Client: What surface of the target does this nanobody cover?

Consultant: A mostly helical face of a bacterial YdhG-like domain-containing protein, along with its N-terminus and a nearby loop. The structures and binding effects here are all computed, not measured.

Client: The target sequence is: MIEEVNGYIENSTDNNKEVLNVLRALIYELVPSVNEQYKWSRPVYATEKDFCYLKTTKKAVTLGFFEFGKIKTNCHLIEGTGKTMRHIKIKNVEEIEKFDINKMIKEVLK

The starting binder is: QVQLVESGGGLVQAGGSLRLSCAASGFTGPILMMAWYRQAPGKEREWVAAIFGRSGPTKYADSVKGRFTISRDNAKNTVYLQMNSLKPEDTAVYYCYVLARRSYWGQGTQVTVSA

Structure prediction before any mutation:
């Protein structure tokens, strides 16, 4: 767990901080060998290549997917216009379970 | 009421070992991560080790990798930090951290490693 990501989370609002902490923990649990990086002013997660990133806005956390097309679960919740990169907005910790985020992460890694 | 009770700190000579314990109680939902942080005088709090879910994986800061081992006893809801080959630069207040839906911090236990 790198210090730049620790700092990114600590500088977030209290609500976004909790969402970021839970998403980070899920990523590490689902992907034990994950490479946590800080680039483009945000946390970025990789195996052999980058698969997702985290980004805060004032009222939500954006979970971005580098290859969103692999995701079938709740794909109607995925926003953006990118050819391969799109994202989902997560407003609170309850939405992580409600949207089945762990399954979306597993799917993007297939 | 959530409580985190740390123990096992103390004074030890360089090269020695200590085992820190943190007993967690009062949680009604799943614990997603248990971790140890430390803060040396005049420095920022830094992450040391983490264990995710009930059985792992485990992760370590580069400065402690190979010397420290994090583990948990799920029956006691207790996380441990086995600290071996201690160095003077390991001197700090060590904080237990538990993540459920929210973050919880212990009050800290002092570890002092003399040359």

Where do they meet?

Consultant: Numbering each chain sequentially, binder M33 and W47 rest on target M1, and binder L32 on target V22. CDR2 covers target A25, Y28 and P32, while CDR3 reaches target E18, N21 and E94. Each variant is built on, and compared with, the best design so far: the incumbent.

Client: In CDR2, G53 grazes target E29 and P57 rests on target P32. How would you describe the impact of G53S with P57A?

Consultant: Negative, most likely. S53 still grazes E29, A57 has no steady partner, and a CDR3 hydrogen bond to target E18 disappears, though binder S55 gains one to target E29. Losing proline's packing may matter, but neither change is isolated.

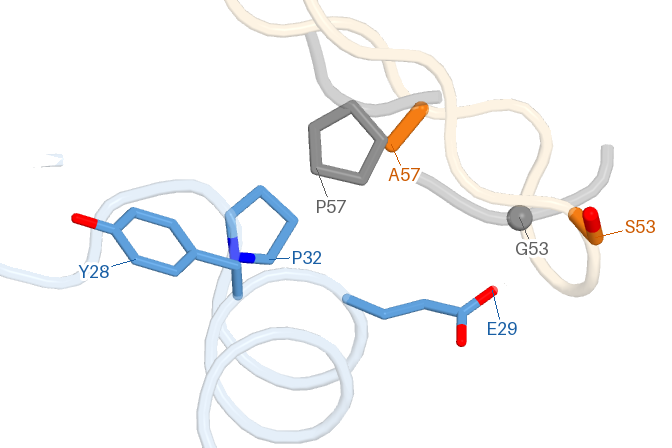
P57A and G53S near target Y28, E29 and P32, with old side chains gray, new ones orange and target residues blue. Here and below, any dashes link polar atoms that lie close in one sampled model; the text goes by what most predictions agree on, which may be fewer bonds.

Client: CDR3's S103 hydrogen-bonds to target E18 and N21. How does binding shift with S103K plus G53F, beside target E29?

Consultant: Sharply downward, by prediction, with no reliable binding arrangement. Either larger side chain might crowd the interface.

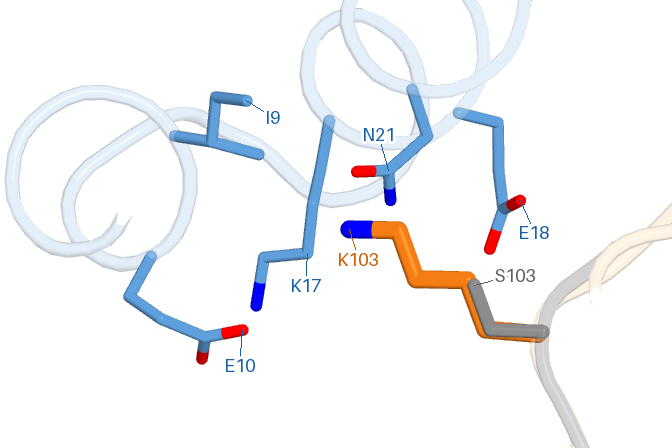
S103K overlaid on the earlier pose, near target E10, K17, E18 and N21.

Client: CDR3's R102 only brushes target E18. Any benefit from R102M?

Consultant: None, it's a predicted liability. The binder no longer settles convincingly. So light a contact explains little, though positive charge may help near this acidic surface.

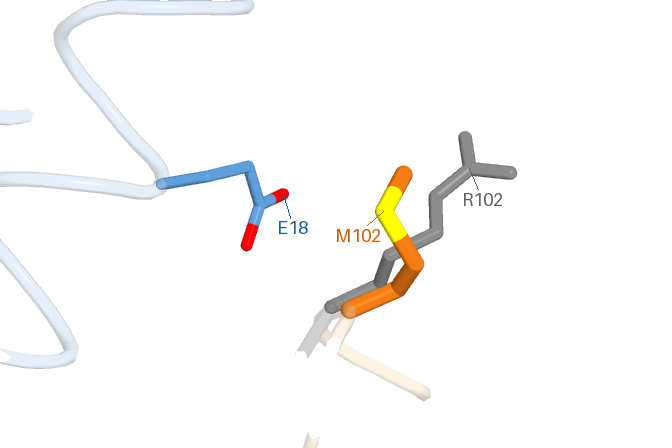
R102M overlaid on the earlier pose, beside target E18.

Client: CDR2's F52 lies against target A25 and Y28. What is the impact of F52M?

Consultant: Most likely negative. The binder's placement becomes uncertain. Perhaps methionine keeps much of the ring's bulk without reproducing its fit.

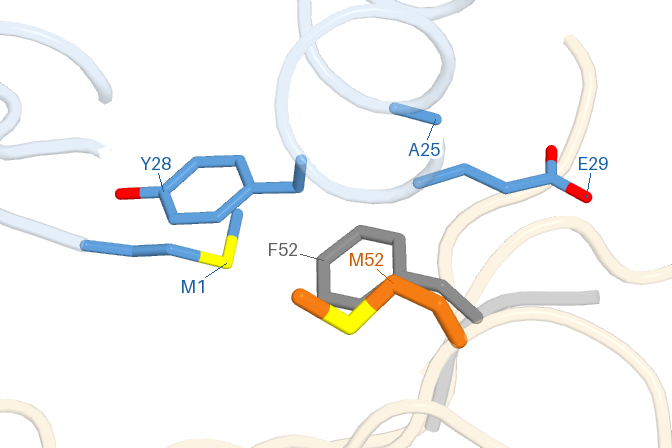
F52M near target M1, A25, Y28 and E29.

Client: Binder P57 sits on target P32, and CDR3's L99 on target N21. Does binding shift with P57N and L99I?

Consultant: It shifts upward in the prediction, making this the incumbent. I99 keeps the N21 contact, while N57 skims target E29 and P32. The binder moves: its L32 reaches target A25, and framework Y37 engages target M1 and E3, although binder F52 and R101 lose some packing. That reseating may explain the pair's gain.

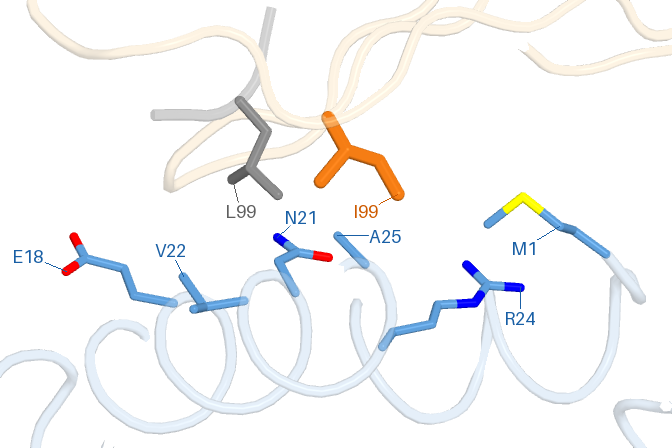
L99I among target M1, E18, N21, V22, R24 and A25.

Client: CDR2's S55 now hydrogen-bonds to target E29 through backbone and side chain, and binder R102 lies near the similarly charged target K17. Any benefit from S55F with R102V?

Consultant: No, a predicted cost. F55 leans on E29 without those bonds, and V102 just brushes target K17 and N21. The lost bonds may outweigh any relief from repulsion.

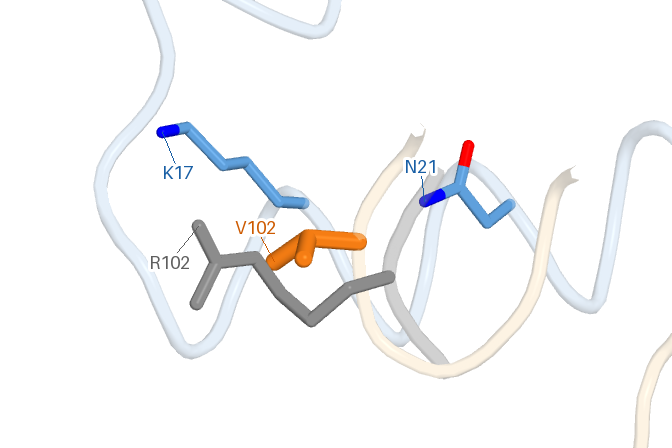
R102V near target K17 and N21.

Client: CDR3's A100 lightly touches target N21. How would you describe the impact of A100V?

Consultant: Strongly negative, most likely. V100 makes no lasting contact, and binder K59 loses its bond to target P32. A branched side chain may distort the loop, but local contacts don't explain so large a drop.

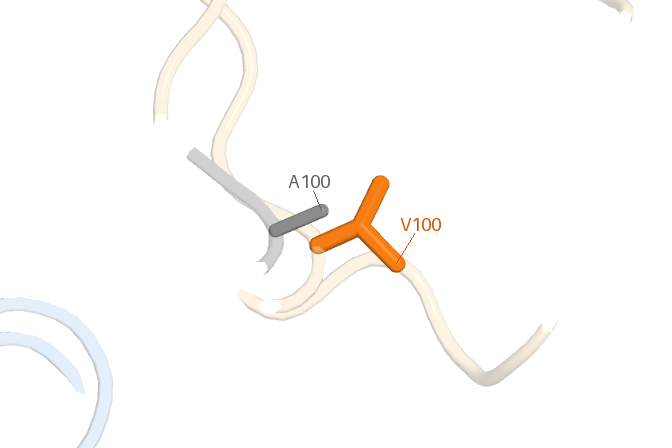
A100V, with no target residue close enough to draw.

Client: CDR2's K59 lies along target Y28 and hydrogen-bonds to the backbone of target P32 and V34. How does binding shift with K59T?

Consultant: It is predicted to fall steeply. T59 scarcely reaches P32, and framework Y37 and R45 lose contacts at the target's N-terminal end. Threonine is probably too short to replace lysine.

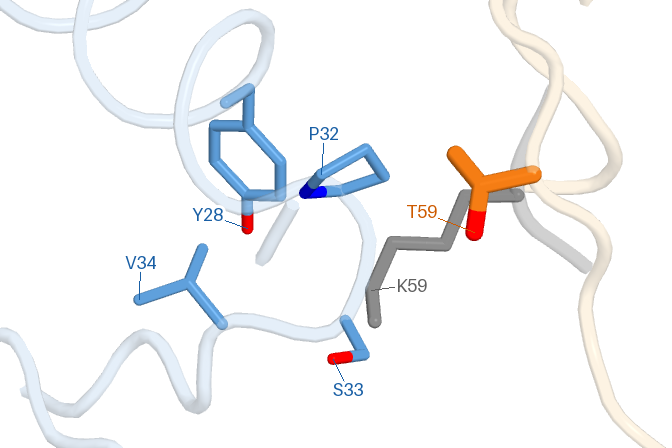
K59T near target Y28, P32, S33 and V34.

Client: Any benefit from K59F, at that same spot beside target Y28?

Consultant: None, it's a large predicted liability, and no dependable pose emerges. Phenylalanine offers a nonpolar surface but cannot donate hydrogen bonds to backbone carbonyls, so the position seems to need both reach and a polar tip.

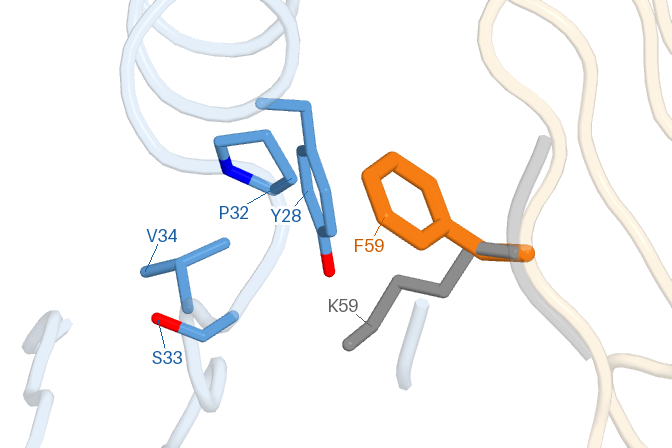
K59F overlaid on the earlier pose, near target Y28, P32, S33 and V34.

Client: CDR2's R54 rests against target E29. What impact does R54Y have?

Consultant: Negligible, most likely, so the incumbent stays. Y54 also rests on E29 and adds a backbone hydrogen bond, suggesting that side-chain identity matters little here.

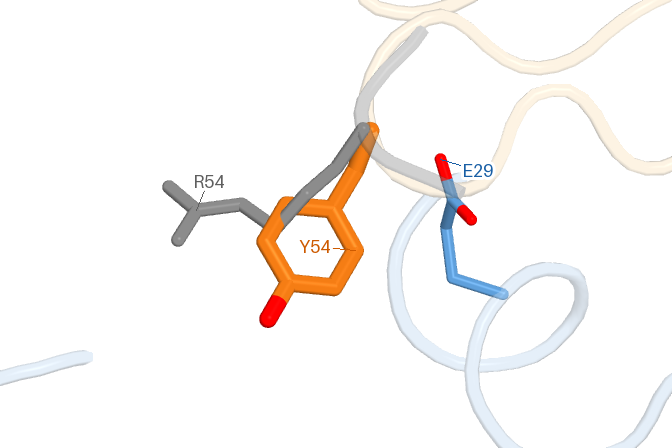
R54Y beside target E29.

Client: Binder S103 now only grazes target N21. Does binding shift with S103A?

Consultant: It is expected to rise, and the change is kept. A103 brushes target E10 and N21, while binder Y97 gains a hydrogen bond to target R24. Removing a hydroxyl with no target partner may make this spot easier to bury.

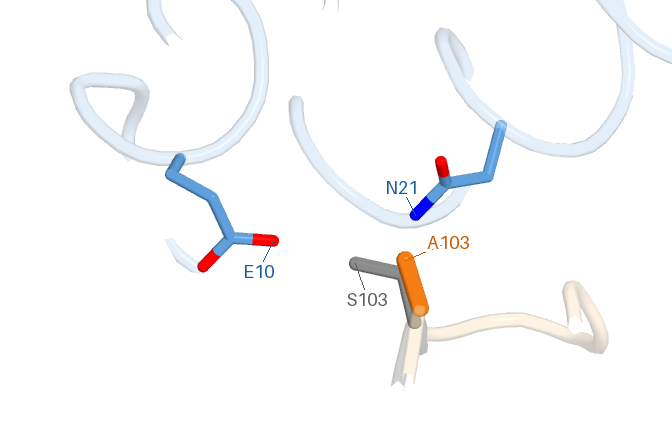
S103A near target E10 and N21.

Client: CDR1's M33 contacts target M1, while binder G53 and R54 skim target E29. Any benefit from M33L, G53V and R54K together?

Consultant: Yes, a predicted benefit, and all three carry forward. L33 spans target M1 and A25, V53 still skims E29, and K54 makes a backbone hydrogen bond to it. Broader hydrophobic packing is a plausible reason, but the credit can't be divided.

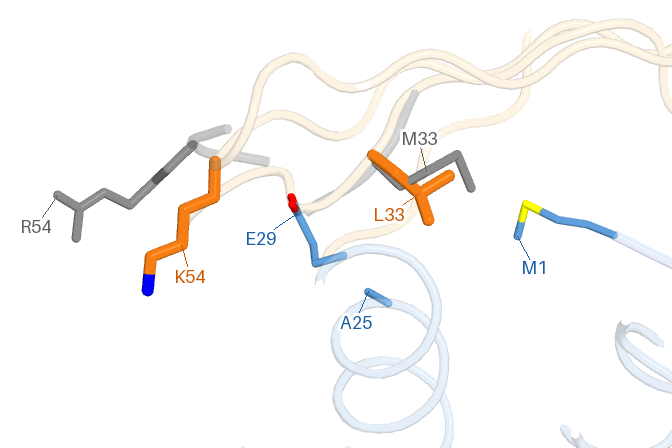
M33L and R54K near target M1, A25 and E29.

Client: Binder A100 remains at the edge of target N21. How would you describe A100S?

Consultant: Most likely neutral, and it isn't kept. Serine touches N21 just as lightly. Taken with valine, this suggests that small size matters more than polarity.

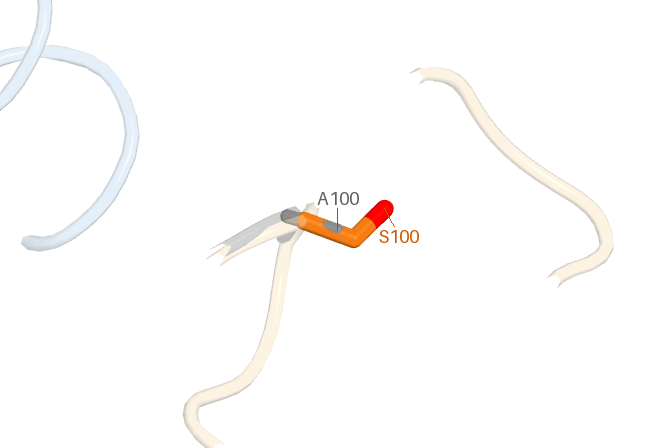
A100S, with no target residue near enough to show.

Client: Binder R102 now forms salt bridges with target D14 and E18 and lies against target K17. How does binding shift with R102Y?

Consultant: Downward, by prediction. Y102 contacts all three but cannot form salt bridges, and binder R101 loses its hold on target V93 and E94. Packing apparently doesn't replace charge pairing.

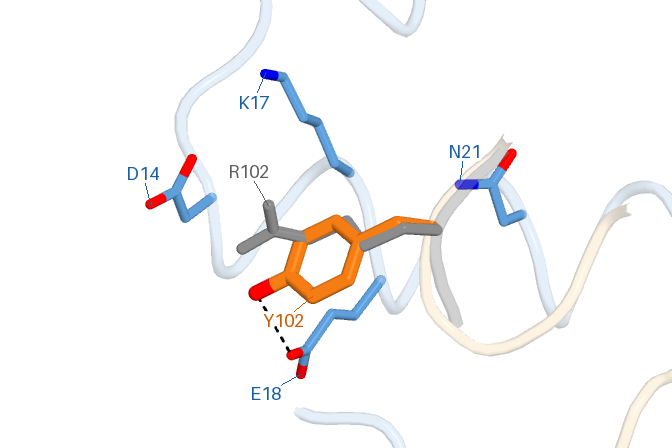
R102Y near target D14, K17, E18 and N21.

Client: CDR1's L32 nestles against target V22 and A25. Any benefit from L32Y?

Consultant: No, a heavy predicted penalty. Y32 keeps both partners, but binder L33, K54 and Y97 lose interactions with target A25, E29 and N6, respectively. The larger ring may prop the surfaces apart.

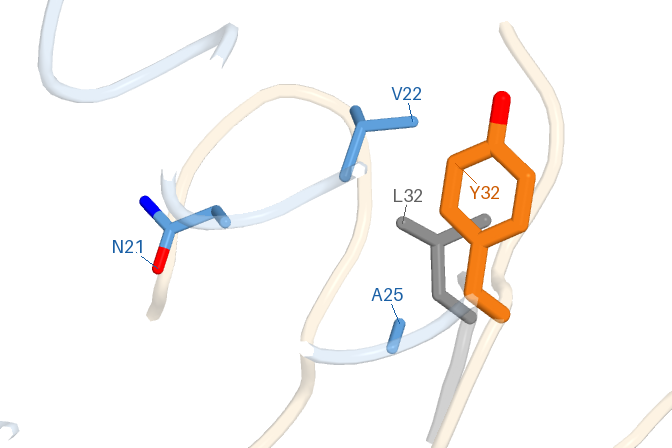
L32Y near target N21, V22 and A25.

Client: Binder K54 and S55 both hydrogen-bond to target E29. What is the impact of K54R with S55P?

Consultant: Very negative, most likely. R54 forms a salt bridge with E29, but the earlier hydrogen bonds vanish and P55 hardly touches it. Proline, lacking both a hydroxyl and a backbone NH, is the likelier cause, since earlier incumbents accommodate R54.

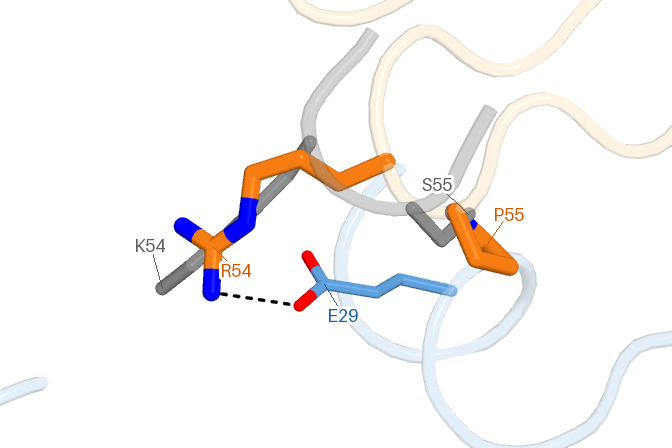
S55P and K54R beside target E29.

Client: Binder F52 now leans on target Y28 and E29. How does binding shift, if at all, with F52A?

Consultant: Predicted binding rises, and this becomes the incumbent. A52 still meets E29, binder L33 reaches target Y28, and binder N57 engages target E29 and P32, though binder K59 loses its P32 bond. Alanine may let its neighbors close in where the longer methionine does not, although F52M belongs to an earlier design.

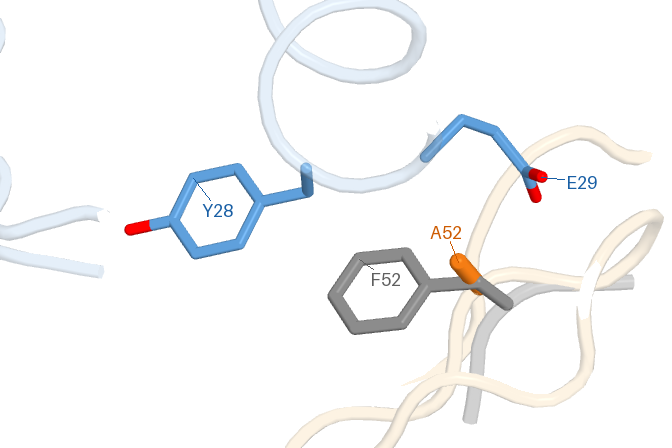
F52A near target Y28 and E29.

Client: Binder I99 contacts target N21, binder R101 forms salt bridges with target E18 and E94, and binder R102 with target D14 and E18. Any benefit from I99W, R101F and R102Y?

Consultant: None, they're a major predicted liability. W99 touches target M1, N21 and R24 and hydrogen-bonds to N21, while F101 and Y102 both lie against target E18. The salt bridges disappear, as does binder Y97's bond to target R24. Lost charge probably contributes, and tryptophan's bulk may too.

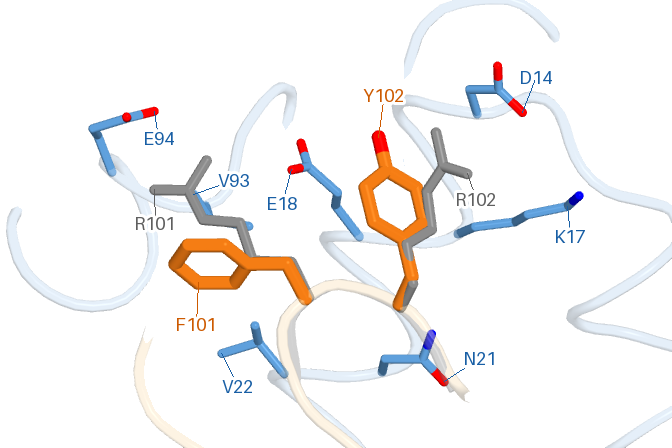
R101F and R102Y near target D14, K17, E18, V22 and E94.

Client: Which design comes out best overall?

Consultant: The one carrying M33L, F52A, G53V, R54K, P57N, L99I and S103A. It has a confidently modelled interface and is predicted to bind far better than the start.

Its sequence is: QVQLVESGGGLVQAGGSLRLSCAASGFTGPILLMAWYRQAPGKEREWVAAIAVKSGNTKYADSVKGRFTISRDNAKNTVYLQMNSLKPEDTAVYYCYVIARRAYWGQGTQVTVSA

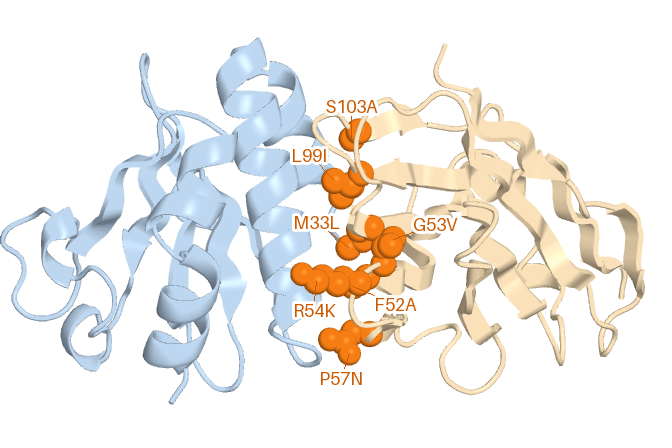
The final complex, with the target pale blue, the binder pale orange and side chains that differ from the start as orange spheres.

Client: So what does this target want from a binder?

Consultant: The predictions favor a compact hydrophobic center: binder L32, L33 and W47 covering target M1, V22, A25 and Y28, with binder I99 against target N21.

Around it, they favor specific polar partners. Binder R101 and R102 pair with acidic target D14, E18 and E94. Binder K54, S55 and N57 hydrogen-bond to target E29, and the long binder K59 crosses target Y28 to reach the V34 backbone. Binder Y37, R45 and Y97 add polar contacts with target M1, E3, N6 and R24.

They also favor small side chains at binder positions 52, 100 and 103, while 54 is tolerant. They argue against a bulky ring at 32, valine at 100, replacing K59 or removing CDR3's positive charges and, less certainly, against giving up S55's hydrogen bonds.